The binder covers a surface near the C-terminus of a CopG family transcriptional regulator from Pseudomonadaceae. There, a helical stretch presents hydrophobic side chains beside an acidic one, with the tail of the chain nearby.

Target sequence: MATKTSKRVGESSTTVSVGIRIDPKIKFALDIMGRLQKRSLTAVIEWAISNAIAQQTLDVDGRTLATVLDKVWSTDESGRLVLLALNLPEALTYDELRIWETIKATSGFWKASPDDTFNPVAENINVLTVSLYWPDLLSHVKKFKTSSTIVPMNEGDIIPFPLK

Starting minibinder, 90 residues: DDDERRRRERELIEKYKELLERLAKIAMNILDDDPDDDEEMVELLEDIMEQVKDASDKMDDDDFDKVMEKYKELFEKAFDMLERLEERQQ

Binder helices 1 and 3 meet over the target's Leu128 and Leu132, while the binder's Lys15 and Arg22 form salt bridges to target Asp136. Residues numbered above 90 belong to the target, and the rest to the binder unless stated otherwise. All structures and outcomes here are computed, and none has been checked by experiment.

## Design 1: R22T/F75V

In helix 1, Arg22 pairs with Asp136, hydrogen-bonds to the Leu132 backbone and rests against Leu132 and Pro135. In helix 3, Phe75 touches Leu132 and Leu163. With R22T/F75V in place, predicted binding is far weaker than for the running best, the starting design. No reliable pose emerges. Both replacements are shorter, and either could be responsible.

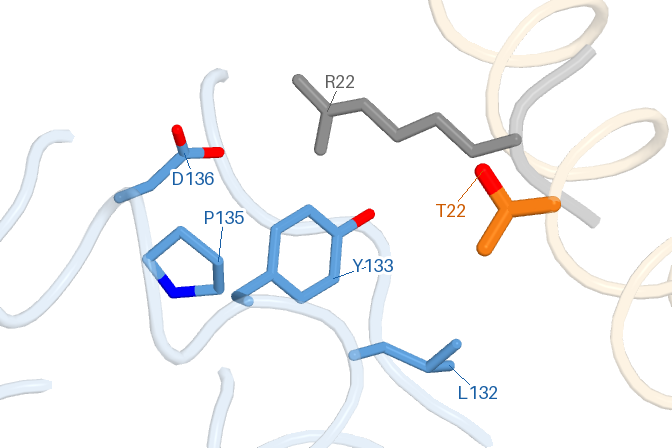
R22T beside target Leu132, Pro135 and Asp136, with the old side chain gray, the new one orange and target residues blue. These views use one predicted model apiece and draw its polar contacts as dashes; the text follows the consensus of the predictions, so the two can differ.

## Design 2: R22Q

Arg22, the partner of Asp136 and Leu132, now changes alone. Given R22Q, the variant is expected to fall far short of the running best. Its placement is again uncertain. Glutamine can hydrogen-bond, so arginine's charge and reach are probably what is missing.

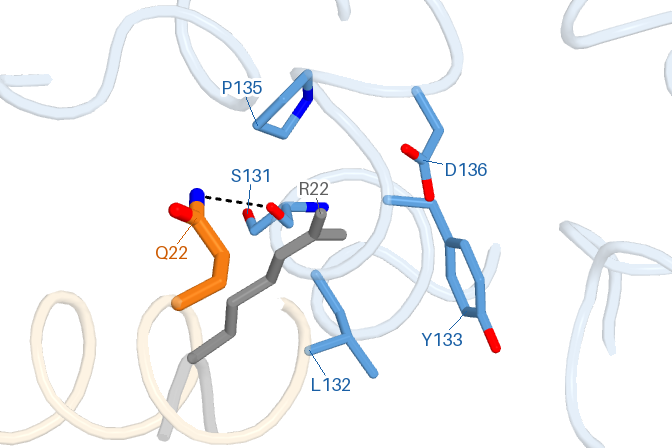
R22Q with target Ser131, Leu132, Pro135 and Asp136.

## Design 3: F75Y

This edit adds a hydroxyl to Phe75, which lies against Leu132 and Leu163. The predicted binding call is a gain, and F75Y is carried forward.

The pose shifts, and Tyr75 hydrogen-bonds to the backbone of Ile159 and Pro160 while contacting Ile159, Phe161 and Leu163. Lys15 trades its salt bridge for a bond to the Gly156 backbone. The hydroxyl likely anchors the target's tail, a loop whose backbone is available for hydrogen bonding.

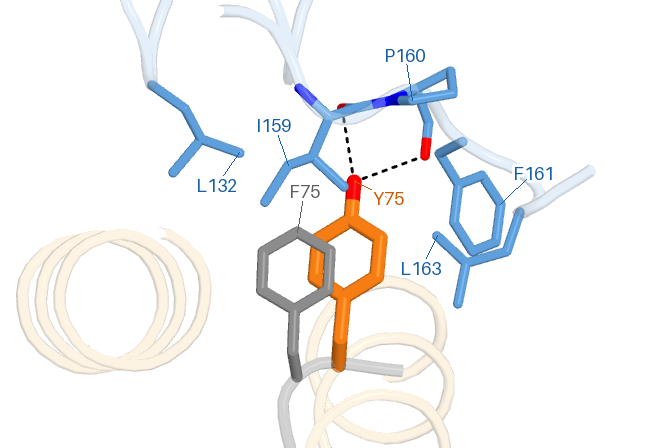
F75Y with target Leu132, Ile159, Pro160, Phe161 and Leu163.

## Design 4: D37E/F64D

Neither Asp37, in a loop, nor Phe64, in helix 3, steadily contacts the target. Carrying D37E/F64D, the binder is predicted to be weaker than the running best. The new residues also stay off the target, yet Tyr75 loses its bond to Pro160. Swapping an aromatic ring for a charge may disturb the binder's own packing, though direct contacts do not explain the loss.

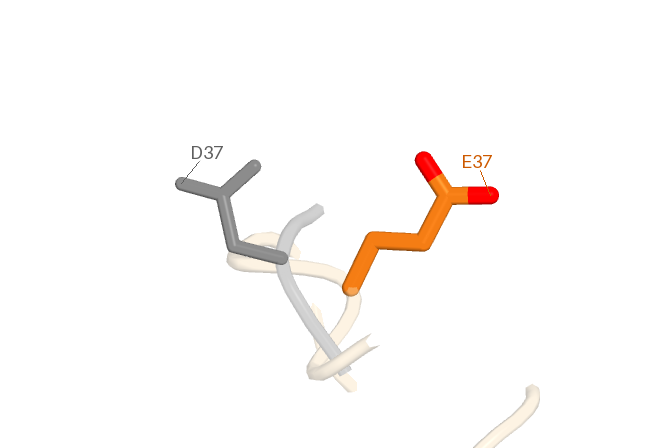
D37E, with the old binder laid onto the new pose and no target residue close enough to draw.

## Design 5: I26R/Y75N

Ile26 in helix 1 grazes Ser131 and Leu132, while Tyr75 holds the target's tail. The modelled effect of I26R/Y75N is reduced binding. In a shifted pose, Arg26 hydrogen-bonds to Ser131, but Asn75 only brushes Phe161 and Leu163. Asparagine seems too short to replace tyrosine's backbone bonds, although Arg26 may share the blame.

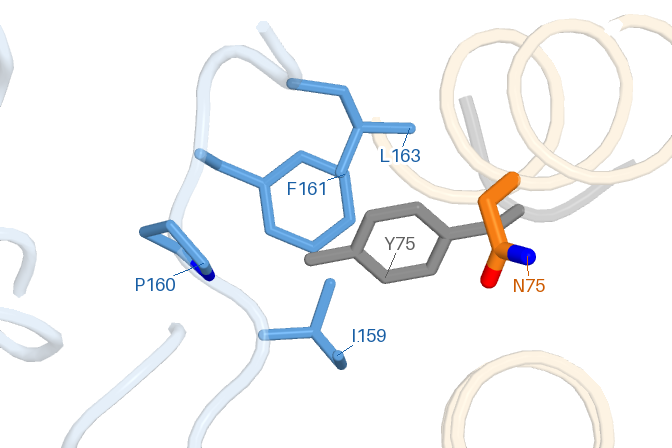
Y75N with target Ile159, Pro160, Phe161 and Leu163.

## Design 6: F79L

Phe79 in helix 3 sits among Asn126, Leu128, Leu132 and Phe161. Versus the running best, F79L is predicted to bind far worse. Leu79 keeps only Phe161, the pose moves, and Tyr75 loses its bond to Ile159. The broad ring apparently bridges the target's helix and tail as leucine cannot.

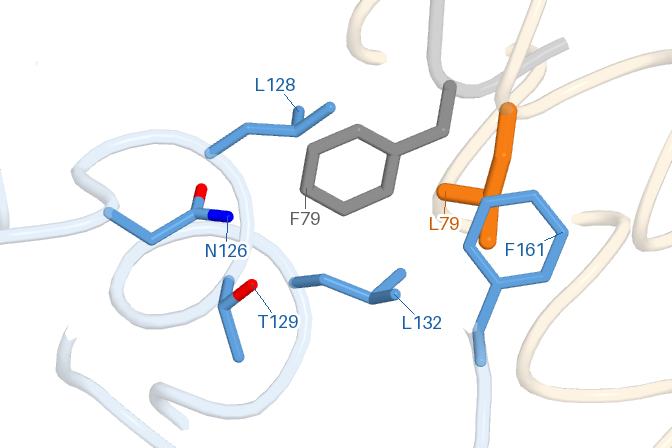
F79L with target Asn126, Leu128, Leu132 and Phe161.

## Design 7: P35Y/D80I

Loop residue Pro35 has no lasting target contact, and Asp80 in helix 3 just reaches Phe161. With P35Y/D80I in place, computed binding is about the same, and the running best stays. Tyr35 finds no steady partner, Ile80 settles against Phe161, and Glu83 leaves Leu128. Extra hydrophobic contact at this edge seems to add little.

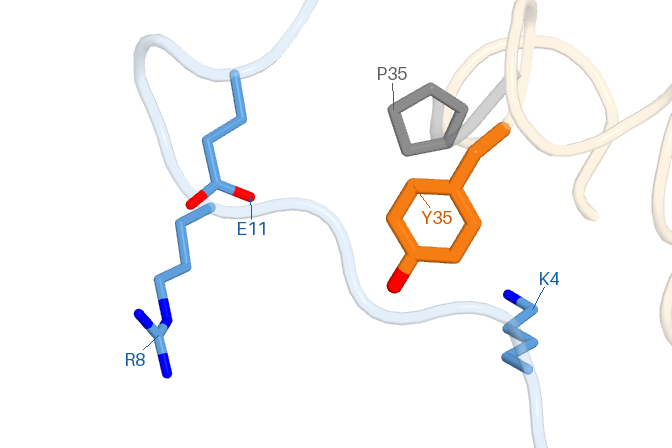
P35Y with target Lys4, Arg8 and Glu11.

## Design 8: Y16E/F79L

Tyr16 in helix 1 leans on Ile159 and Leu163, and Phe79 spans the target's helix and tail. Given Y16E/F79L, the variant is expected to bind far less well than the running best. It has no dependable pose. F79L is already costly alone, so the effect of Y16E is unresolved.

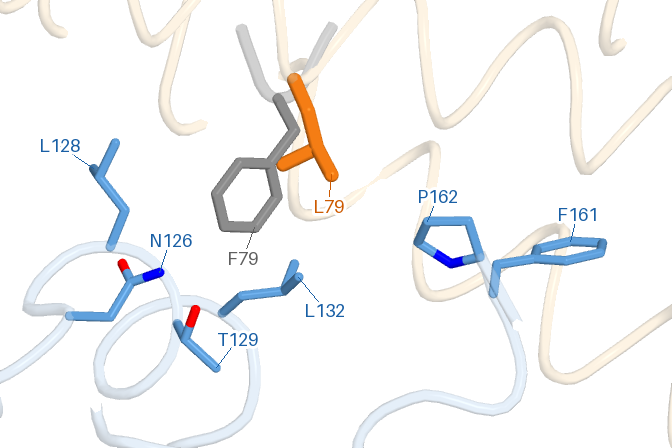
F79L with target Asn126, Leu128, Leu132, Phe161 and Pro162.

## Design 9: I26M/D37E/E76T

Ile26 skims Ser131 and Leu132, and Asp37 has no steady partner. Glu76 in helix 3 contacts Phe161 and Leu163 and bonds to the latter's backbone. The predicted binding call is no change, so these edits are dropped. Met26 meets Leu132, Thr76 scarcely reaches the tail, and Tyr75 loses its Pro160 bond. Small gains and losses may cancel.

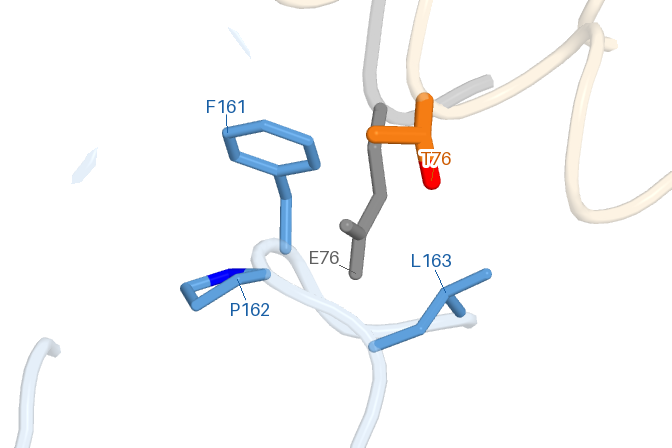
E76T with target Phe161, Pro162 and Leu163.

## Design 10: L19Y

Leu19 in helix 1 nestles against Leu132, Tyr133 and Ile159. Carrying L19Y, the binder is modelled as weaker than the running best. Tyr19 hydrogen-bonds to Asp136 and exchanges Ile159 for Pro160, but the pose shifts, breaking the bonds from Lys15 to Gly156 and Tyr75 to Ile159. The larger ring probably crowds the tail.

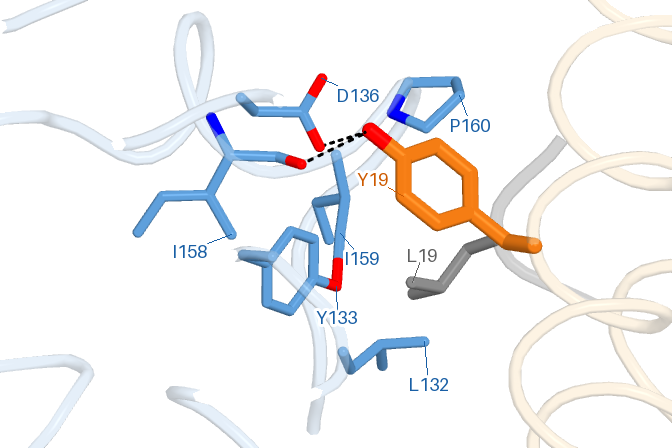
L19Y with target Leu132, Tyr133, Asp136, Ile159 and Pro160.

## Design 11: K15H/Y16L/L23W

Along helix 1, Lys15 bonds to the Gly156 backbone, Tyr16 touches Ile159 and Leu163, and Leu23 covers Leu132. The computed effect of the three edits is weaker engagement. His15 bonds to Tyr133 and meets Asp157 and Ile159, but Leu16 keeps only Ile159, Trp23 hardly contacts Leu132, and Tyr75 loses its Pro160 bond. Poorer hydrophobic fit is plausible, though no edit is isolated.

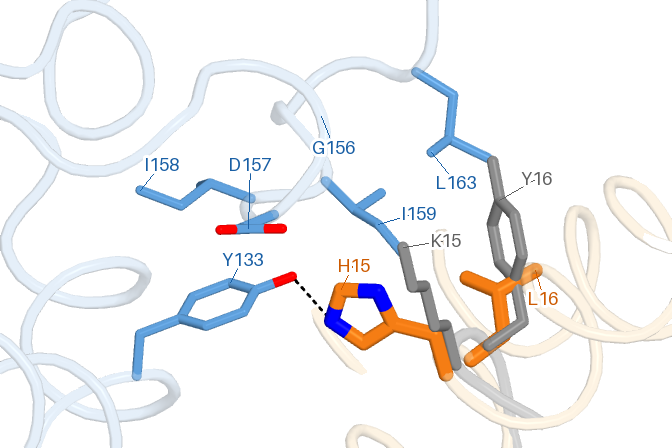
K15H/Y16L with target Tyr133, Gly156, Asp157, Ile159 and Leu163.

## Design 12: L19V/D36E/E76T

Leu19 contacts Leu132, Tyr133 and Ile159, loop residue Asp36 has no steady partner, and Glu76 holds Phe161 and Leu163. Versus the running best, this variant is predicted to bind better, and all three edits are carried forward.

Val19 retains Tyr133 and Ile159, Glu36 stays unengaged, and Thr76 only grazes the tail. Lys15 gains contact with Asp157, including a backbone hydrogen bond. A smaller residue 19 may let the tail settle, consistent with L19Y, but the credit cannot be divided.

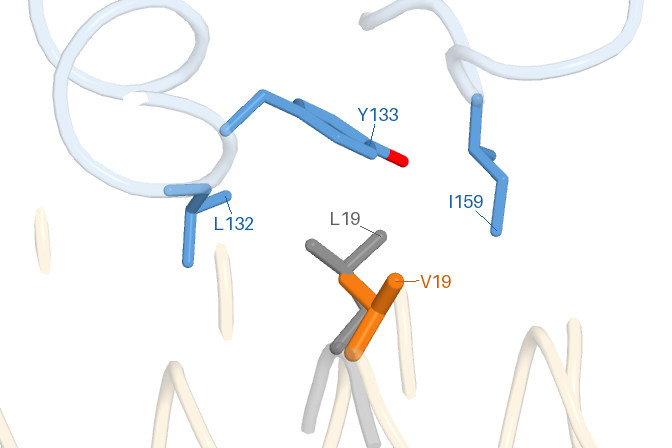
L19V with target Leu132, Tyr133 and Ile159.

## Design 13: E36W/L82V

Glu36 makes no steady target contact, and Leu82 in helix 3 rests on Leu128. With E36W/L82V in place, predicted binding is stronger, making this the running best. Trp36 remains unengaged and Val82 keeps Leu128. The pose shifts, bringing Leu23 onto Leu128 and both Tyr75 and Thr76 onto Pro162, while Tyr75 leaves Phe161. The shorter valine may permit this reseating, though Trp36 could act indirectly.

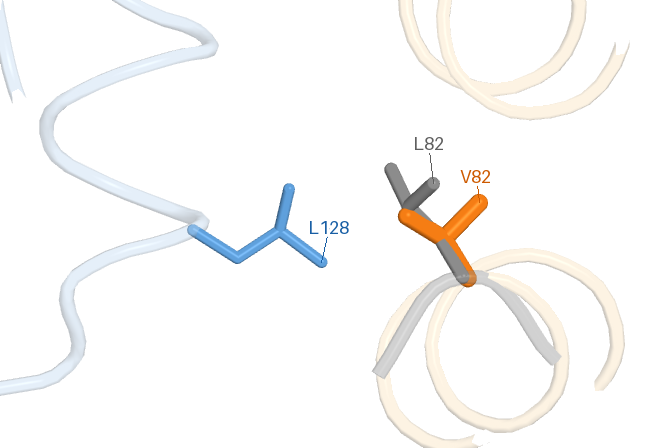
L82V with target Leu128.

## Design 14: D38N/V42E

Asp38, in a loop, and Val42, in helix 2, lack steady target contacts. Given D38N/V42E, the variant is expected to roughly equal the running best, which stays. Asn38 finds no partner. Glu42 brushes the target's Lys4, which also bonds to the backbone of binder Leu31, while Glu83 loses a hydrogen bond to Asn126. These peripheral changes seem to balance.

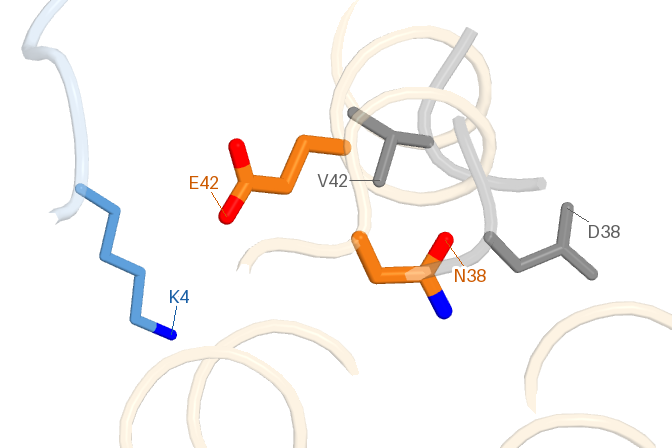
V42E/D38N with target Lys4.

## Design 15: Y75E/V82A/E83R

Tyr75 bonds to the tail's backbone, Val82 touches Leu128, and Glu83 bonds to Asn126. The predicted binding call for these helix 3 edits is a large loss. No trustworthy pose is available. Removing Tyr75 is a likely cause, but the other edits may contribute.

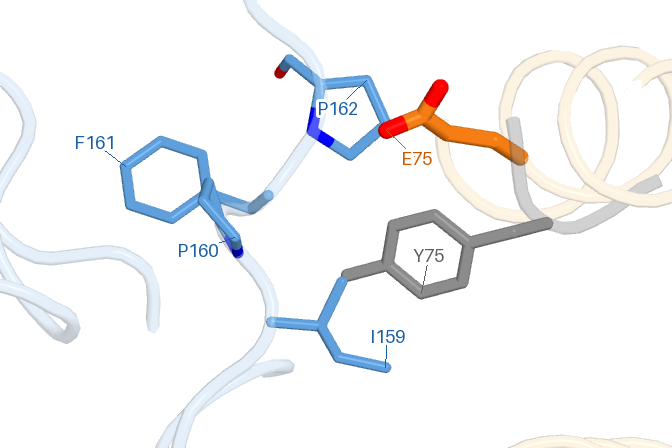
Y75E, laid onto the earlier design's pose, with target Ile159, Pro160, Phe161 and Pro162.

## What the target wants

Design 13 is the overall best. It carries L19V/D36W/F75Y/E76T/L82V, has a confidently modelled interface and is predicted to bind far better than the start.

Final sequence: DDDERRRRERELIEKYKEVLERLAKIAMNILDDDPWDDEEMVELLEDIMEQVKDASDKMDDDDFDKVMEKYKELYTKAFDMVERLEERQQ

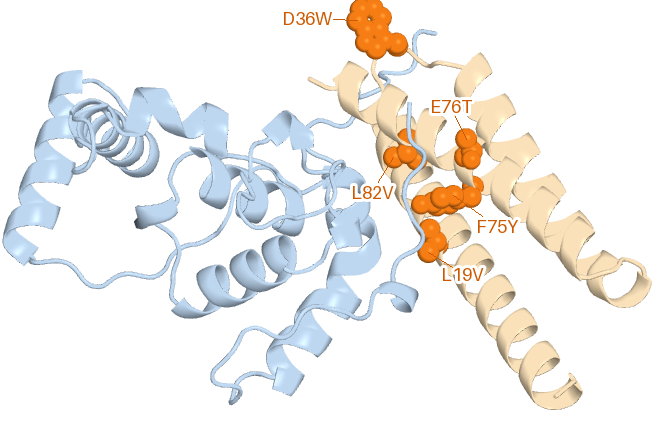
The final complex, with the target pale blue, the binder pale orange and side chains that differ from the start as orange spheres.

The predictions favor a binder that holds both the target's Leu128/Leu132 patch and its C-terminal tail. Single edits support three anchors: a long, positive Arg22 for Asp136 and the Leu132 backbone, a hydroxyl-bearing Tyr75 for the backbone of Ile159 and Pro160, and an aromatic Phe79 between helix and tail.

Around them, the predictions favor compact hydrophobic residues, with Val19 against Tyr133 and Ile159, and Leu23 and Val82 on the leucine patch, although this evidence comes mostly from combined edits. They disfavor shortening the anchors or placing tyrosine at position 19 and, less certainly, tryptophan at 23 or a charge at 64. Added peripheral contacts, such as those to the target's Lys4, bring no predicted gain.